Client: How does a small helical protein grip a surface that mixes exposed aromatic rings with polar side chains and open backbone? That is the problem at this site on a bacterial DUF4177 domain-containing protein.

The target is: MTAWEHRTVVVGRGRNADSTPGDWQVDFGDGEVLVGLQTVLDYYGSREWELVTLLPQSWAASSGQFGPWDITQYRAVFKRATPGSAGSNR

The starting minibinder is: SNMTLEERLDILVERGDSEEIAKLSAEMQANAPVQMAKQMAAAAFEDIINAEDPKEELEEILSYLESMGMSPEAMAAFKEVLGEKLEEYEKENQ

Predicted starting complex, target first:
Amino acid sequence: MTAWEHRTVVVGRGRNADSTPGDWQVDFGDGEVLVGLQTVLDYYGSREWELVTLLPQSWAASSGQFGPWDITQYRAVFKRATPGSAGSNR
Amino acid sequence: SNMTLEERLDILVERGDSEEIAKLSAEMQANAPVQMAKQMAAAAFEDIINAEDPKEELEEILSYLESMGMSPEAMAAFKEVLGEKLEEYEKENQ
């Protein structure tokens, strides 16, 4: 029987000054930020976290109130096998 | 006292119940259009209360949502949240 550890992480984006979508980020709240979806996946993957799913959490119109609505936040669900359970809660 | 789906997920994640986490994740994916509709209702409220012709603005918004193919469940959620906001606005501005 494999014991699994799980973690959720909010992955969000804002807008650049020119109104284009910004890059995806994880903000740890301590001044450290992962920028770019690949960087986020590499960070967690190097710590043995496997992505289970990306759950849409927030949306915003890209221009005007009823232009296209785009996802602005995902809640990422990660899992890993128990040997890494003593690591950081980051 | 009602937990959000996110709060329920956090509890399951702490417990480490993989089967329940997968089940709730699937529910959250299926509920995403309803959650989007609720956020759109908040934006629509602001547009409506600032419009020169609020009834016309509402009709335009509803027409747009139908053109997007919004599900009956999401449309019901949109209307419920928008109705609650408009009712509260009218009470505060009596």

Consultant: Every structure and outcome here reflects a computed view of the interface, not a laboratory measurement. The binder's first helix lies against the target's strands near His6, Thr8 and Arg75. Its second helix runs across target Leu55 and Trp59, then joins the third in meeting a target loop that carries Phe66 and Trp69.

Client: Each round builds on the best design so far, the parent sequence. Evaluate the effect of D47I on affinity for the target.

Consultant: Predicted affinity increases. Binder Asp47, on the second helix, only grazes target Gln65 and Phe66, whereas isoleucine settles against Phe66. Binder Met36 also gains contact with target Trp69. A hydrocarbon probably suits the phenyl ring better than a carboxylate that prefers water. D47I is carried forward.

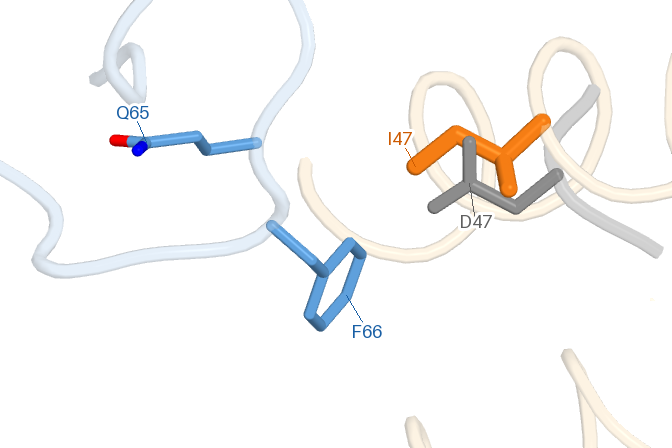
D47I beside target Gln65 and Phe66, with the old side chain gray, the new one orange and target residues blue. The close-ups each come from a single predicted structure, whose polar contacts are dashed; the discussion ignores those that don't recur across predictions.

Client: Should I expect E6R/M36K to boost binding?

Consultant: Yes, a boost is predicted. On the binder's second helix, Lys36 lies against target Trp59 and Trp69, as methionine did, and may add a favorable positive charge near their rings. On its first helix, Arg6 rests against target Arg75 despite their like charges. Binder Asp10 loses its salt bridge to that arginine, while binder Phe78 reaches target Phe66. Neither replacement can take sole credit, and both enter the parent sequence.

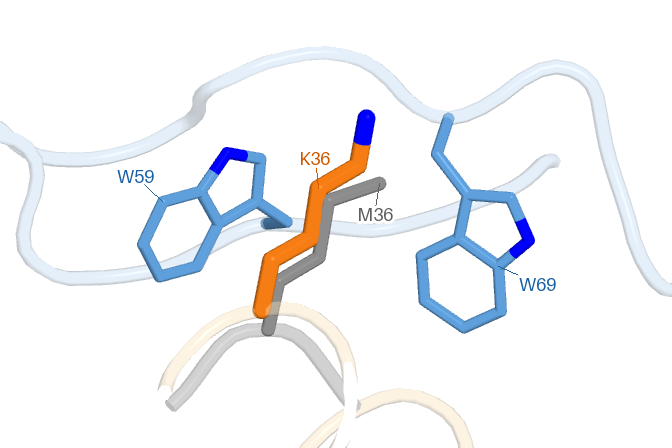
M36K with target Trp59 and Trp69.

Client: True or false: R6N weakens binding.

Consultant: False; predicted binding barely shifts. Binder Asn6 removes the like-charge pairing and hydrogen-bonds to target Gln57 and Arg75. The salt bridge from binder Asp10 returns, though binder Phe78 leaves target Phe66. The new polar contacts bring no clear gain, perhaps because water serves those groups about as well. The parent sequence keeps Arg6.

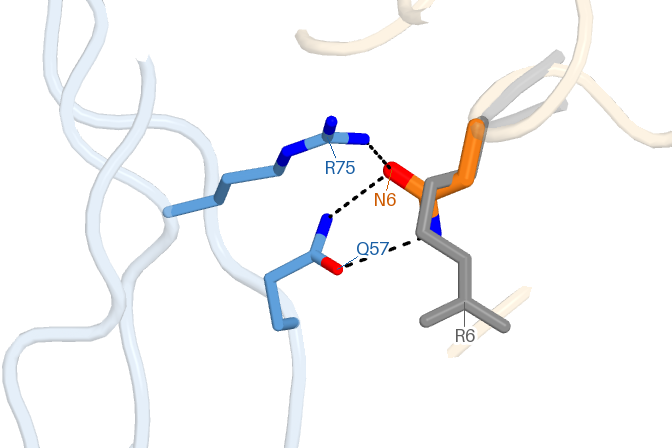
R6N with target Gln57 and Arg75.

Client: What does L65A do to affinity?

Consultant: It has no discernible predicted effect. Leu65, on the binder's third helix, touches target Phe66, and alanine gives that up. Meanwhile, binder Tyr64 and Met68 pick up contacts with target Gly67 and Trp69, respectively. Either these compensate or the leucine contributes little. The replacement is not kept.

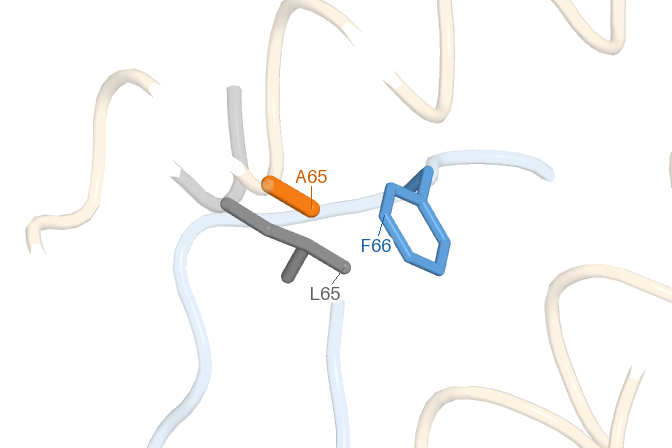
L65A with target Phe66.

Client: Should I expect I21V/I47G to strengthen binding?

Consultant: No, expect a decline. Both sit on the binder's second helix. Val21 still meets target His6, but binder Ser18 loses its hydrogen bond to that histidine. Gly47 has no side chain to cover target Phe66, and binder Phe78 also leaves the ring. Lost packing and glycine's poor helix propensity are plausible causes, though the replacements are not separated.

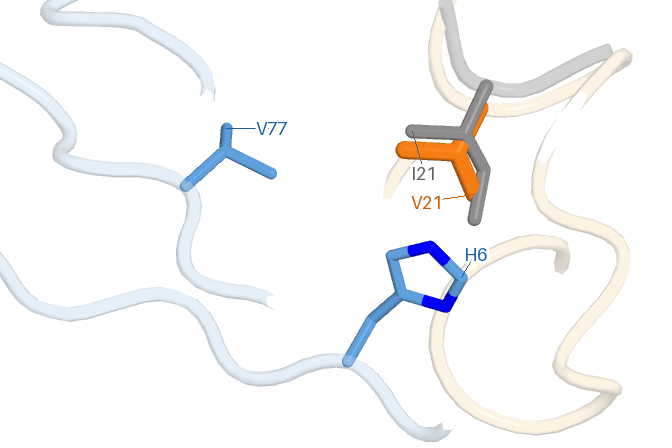
I21V with target His6 and Val77.

Client: True or false: S25L/Y64K makes a weaker binder.

Consultant: True, it is predicted to become much weaker. On the binder's third helix, Lys64 keeps tyrosine's contact with target Phe66 but misses Trp69. On the second, Leu25 presses against target Val77, which serine only brushed, and nearby binder Gln29 loses its hold on target Leu55 and the Leu54 backbone. The harm could come from crowding at the strands, the missing ring at the loop, or both.

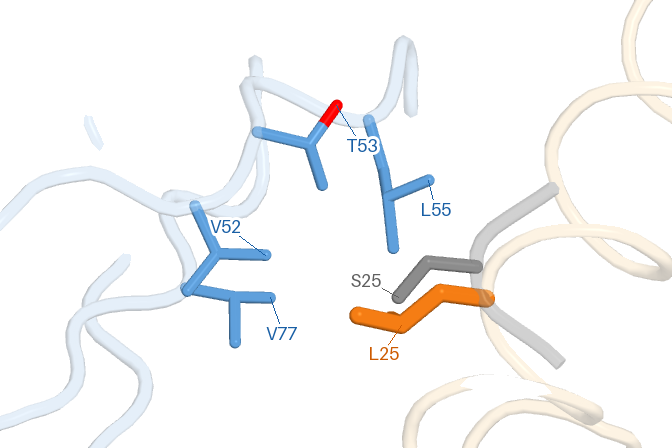
S25L with target Val52, Thr53, Leu55 and Val77.

Client: Evaluate the effect of K36A on affinity.

Consultant: Predicted affinity falls sharply. Binder Lys36 spans target Trp59 and Trp69, while alanine reaches only Trp59. Binder Phe78 also leaves target Phe66, but that happens with R6N at no net cost. This round therefore points to the lysine itself, probably its reach and possibly its charge.

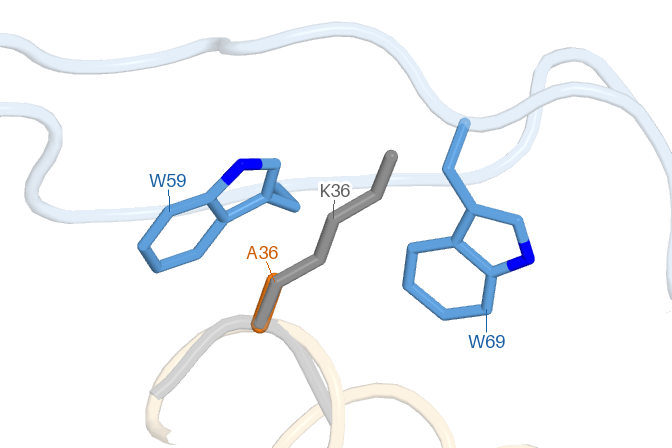
K36A with target Trp59 and Trp69.

Client: Is S25Q/Q29W likely to boost binding?

Consultant: No, expect a steep decline. In the parent sequence, binder Gln29 on the second helix hydrogen-bonds to target Thr53 and the Leu54 backbone while leaning on Leu55. Tryptophan cannot copy that amide's bonding pattern, and enlarging binder Ser25 may add crowding. This remains inference, because the variant cannot be placed reliably on the target.

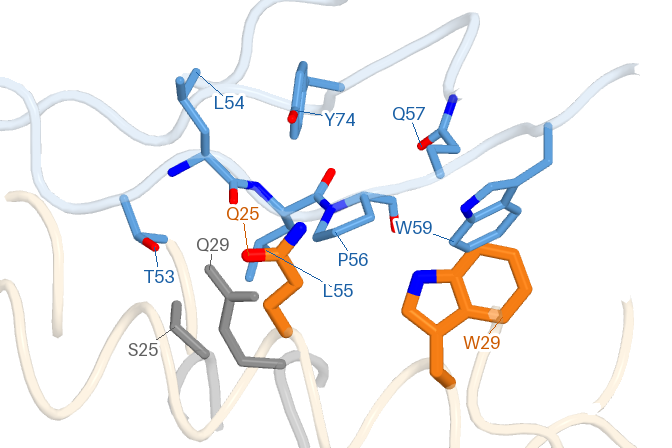
S25Q/Q29W laid onto the parent sequence's pose, with target Thr53, Leu54, Leu55, Pro56, Gln57, Trp59 and Tyr74.

Client: True or false: Y64H loosens the binder's hold.

Consultant: True, modelled binding becomes weaker. Binder Tyr64 touches both Phe66 and Trp69 of the target. Histidine stays on Phe66 and even hydrogen-bonds to its backbone, but loses Trp69. The smaller, more polar ring seems to cover this aromatic loop less well.

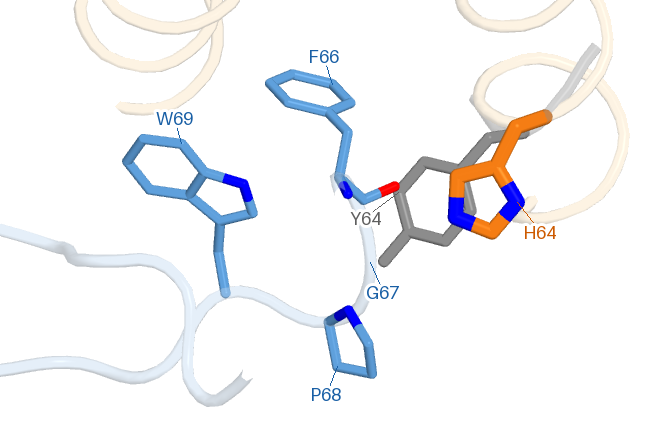
Y64H with target Phe66, Gly67, Pro68 and Trp69.

Client: How does M40R affect affinity?

Consultant: Computed affinity decreases. Met40, on the binder's second helix, nestles against target Phe66 and Trp69. Arginine retains only Trp69, and a new contact between binder Ile47 and target Gln65 does not make up the difference. A charged group probably fits poorly where the methionine meets both rings.

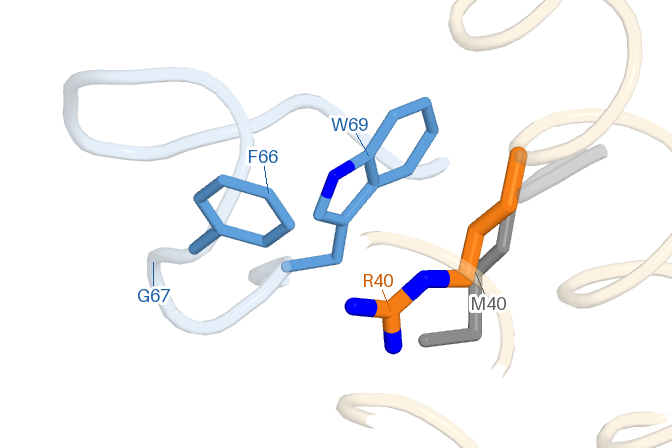
M40R with target Phe66, Gly67 and Trp69.

Client: Should I expect a boost from M28T/K36M?

Consultant: No, expect a large decline. Thr28, on the binder's second helix, still touches target Leu55, but binder Gln29 loses its bond to the target's Leu54 backbone. Binder Met36 meets target Trp59 without Trp69. Methionine reaches both rings after the first round, so length alone cannot explain this. Threonine's branching may disturb the helix, or the lysine's charge may be missed.

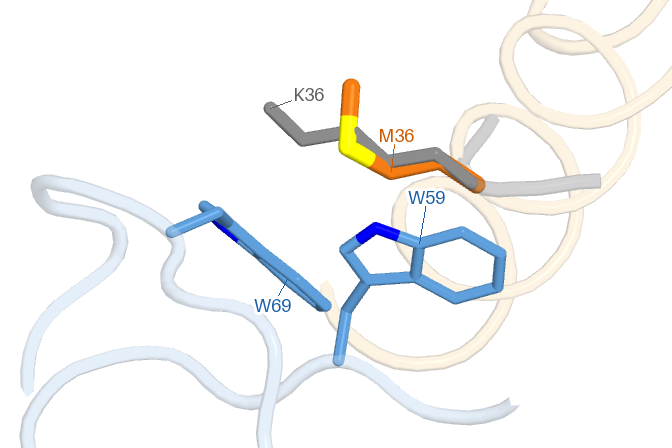
K36M with target Trp59 and Trp69.

Client: True or false: K36R/Q39R weakens binding.

Consultant: True, it is predicted to be far weaker, with no dependable bound arrangement. In the parent sequence, Gln39 on the binder's second helix lies against target Trp59 and hydrogen-bonds to the backbone of Gln57 and Trp59. Arginine may be unable to match that geometry, and bulky positive groups a helical turn apart may interfere with each other. Neither replacement can be blamed alone.

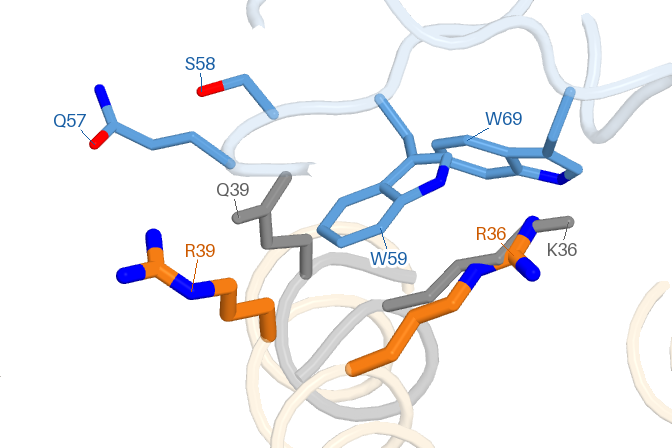
K36R/Q39R laid onto the parent sequence's pose, with target Gln57, Ser58, Trp59 and Trp69.

Client: Evaluate the effect of M28Y/Q39N.

Consultant: Predicted affinity drops greatly. Binder Tyr28 keeps the contact with target Leu55 and adds a hydrogen bond to Gln57. Binder Asn39 still bonds to the backbone of target Trp59, but loses both the packing against that residue and the Gln57 backbone bond. An amide one carbon shorter may not reach far enough, although the bulkier tyrosine could also contribute.

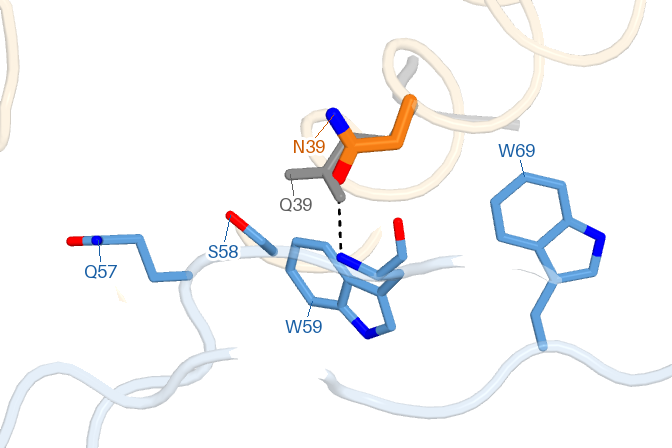
Q39N with target Gln57, Ser58, Trp59 and Trp69.

Client: Should I expect Y64F to improve binding?

Consultant: No, a decline is predicted. Binder Phe64 lies along target Phe66, Gly67 and Pro68, but no longer touches Trp69. Only the hydroxyl is removed, so it may extend or orient the ring toward that tryptophan. Histidine and lysine at this position miss the same contact.

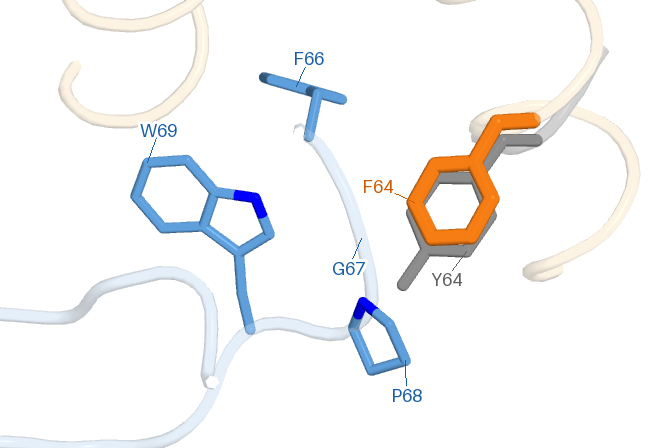
Y64F with target Phe66, Gly67, Pro68 and Trp69.

Client: True or false: I61F/L65F makes a weaker binder.

Consultant: True, computed binding weakens. Both original residues, on the binder's third helix, touch target Phe66. Phe61 keeps that contact and adds target Gln65, while Phe65 finds no lasting partner on the target. Binder Met40, Ala44 and Ile47 all lose Phe66, although binder Lys36 and Tyr64 gain hydrogen bonds to the loop's backbone. The larger rings appear to disrupt the pocket that receives Phe66.

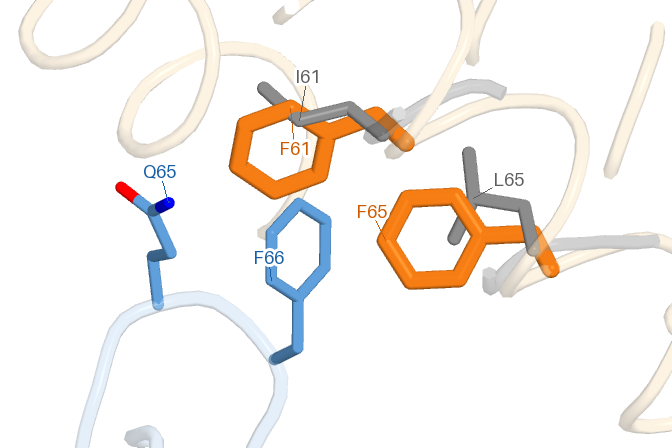
I61F/L65F with target Gln65 and Phe66.

Client: What is the effect of K36V on affinity?

Consultant: Predicted affinity decreases steeply, and no trustworthy complex emerges. Valine is short, uncharged and branched near the backbone, so it probably cannot span target Trp59 and Trp69 as binder Lys36 does. That reading agrees with the alanine round.

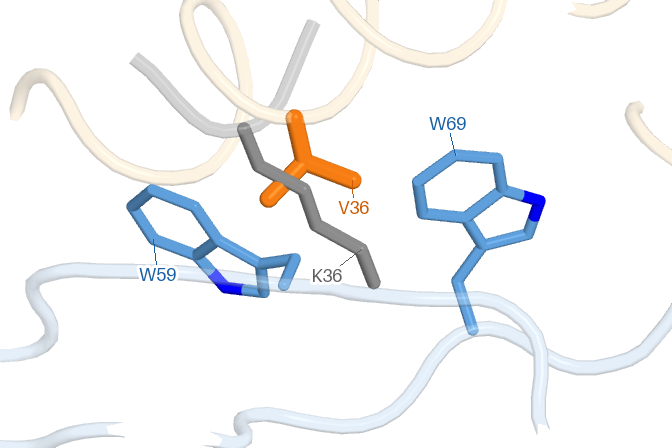
K36V with target Trp59 and Trp69.

Client: Would you expect M40A to boost binding?

Consultant: No, expect a severe decline. The binder's placement becomes too uncertain to describe new contacts. Trimming its Met40 presumably leaves a gap beside target Phe66 and Trp69. Arginine, which still reaches Trp69, costs less, suggesting that filling this space matters.

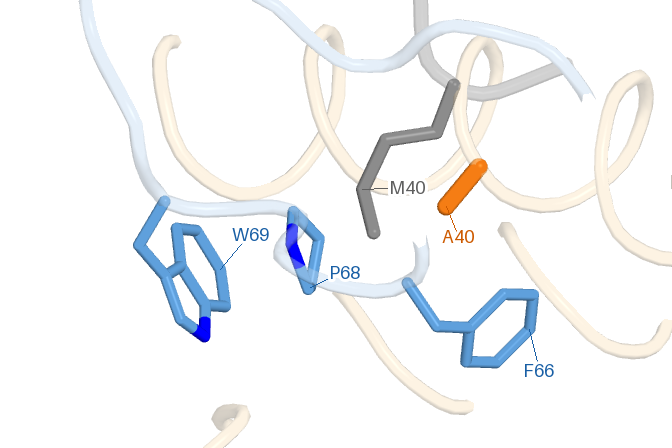
M40A with target Phe66, Pro68 and Trp69.

Client: True or false: L9Y/K36R weakens binding.

Consultant: True, predicted binding is much weaker. On the binder's first helix, Tyr9 rests against target Thr8, Leu55, Arg75 and Val77, which leucine only skims. Binder Arg36, however, holds target Trp59 and loses Trp69. Positive charge alone may be insufficient there, but arginine only ever appears with another replacement, so its share is uncertain.

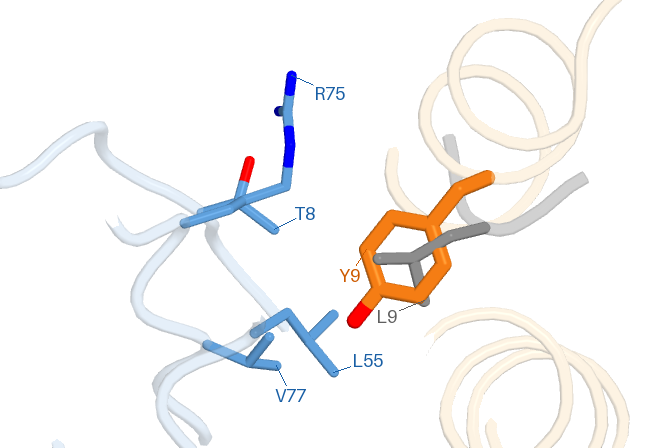
L9Y with target Thr8, Leu55, Arg75 and Val77.

Client: Which design comes out best overall?

Consultant: The one carrying E6R/M36K/D47I, which is predicted to bind far better than the start and has a confidently modelled interface.

Its sequence is: SNMTLRERLDILVERGDSEEIAKLSAEMQANAPVQKAKQMAAAAFEIIINAEDPKEELEEILSYLESMGMSPEAMAAFKEVLGEKLEEYEKENQ

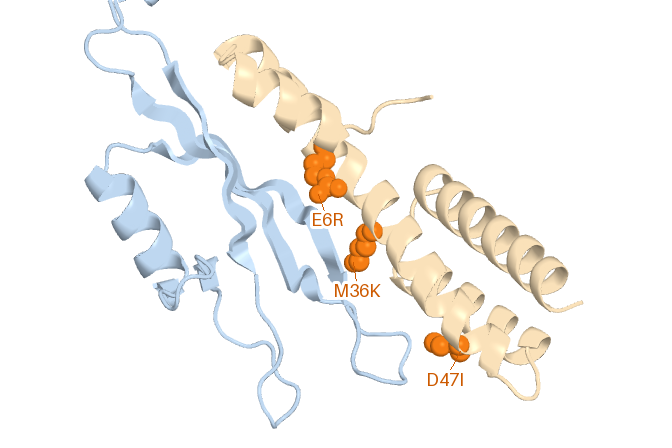
The whole final complex, with the target pale blue, the binder pale orange and the side chains of E6R/M36K/D47I as orange spheres.

Client: What does this target want from a binder?

Consultant: The predictions favor close coverage of target Trp59, Phe66 and Trp69. On the binder, that means a long, slender lysine at position 36 across both tryptophans, a flexible nonpolar methionine at 40, a hydrophobic residue such as isoleucine at 47, and tyrosine, hydroxyl included, at 64. Along the strands, they appear to favor binder Gln29 and Gln39 bonding to the target's backbone, though that evidence comes from paired replacements.

Binder positions 6 and 65 are more forgiving, accepting asparagine and alanine, respectively. The predictions argue against shortening binder residues 36 or 40, putting arginine at 40, or crowding target Phe66 with phenylalanines at both 61 and 65. Enlarging binder Ser25 also looks risky, although it is never changed alone. Extra contacts are no guarantee of a predicted gain, especially when the hold on those aromatic rings loosens.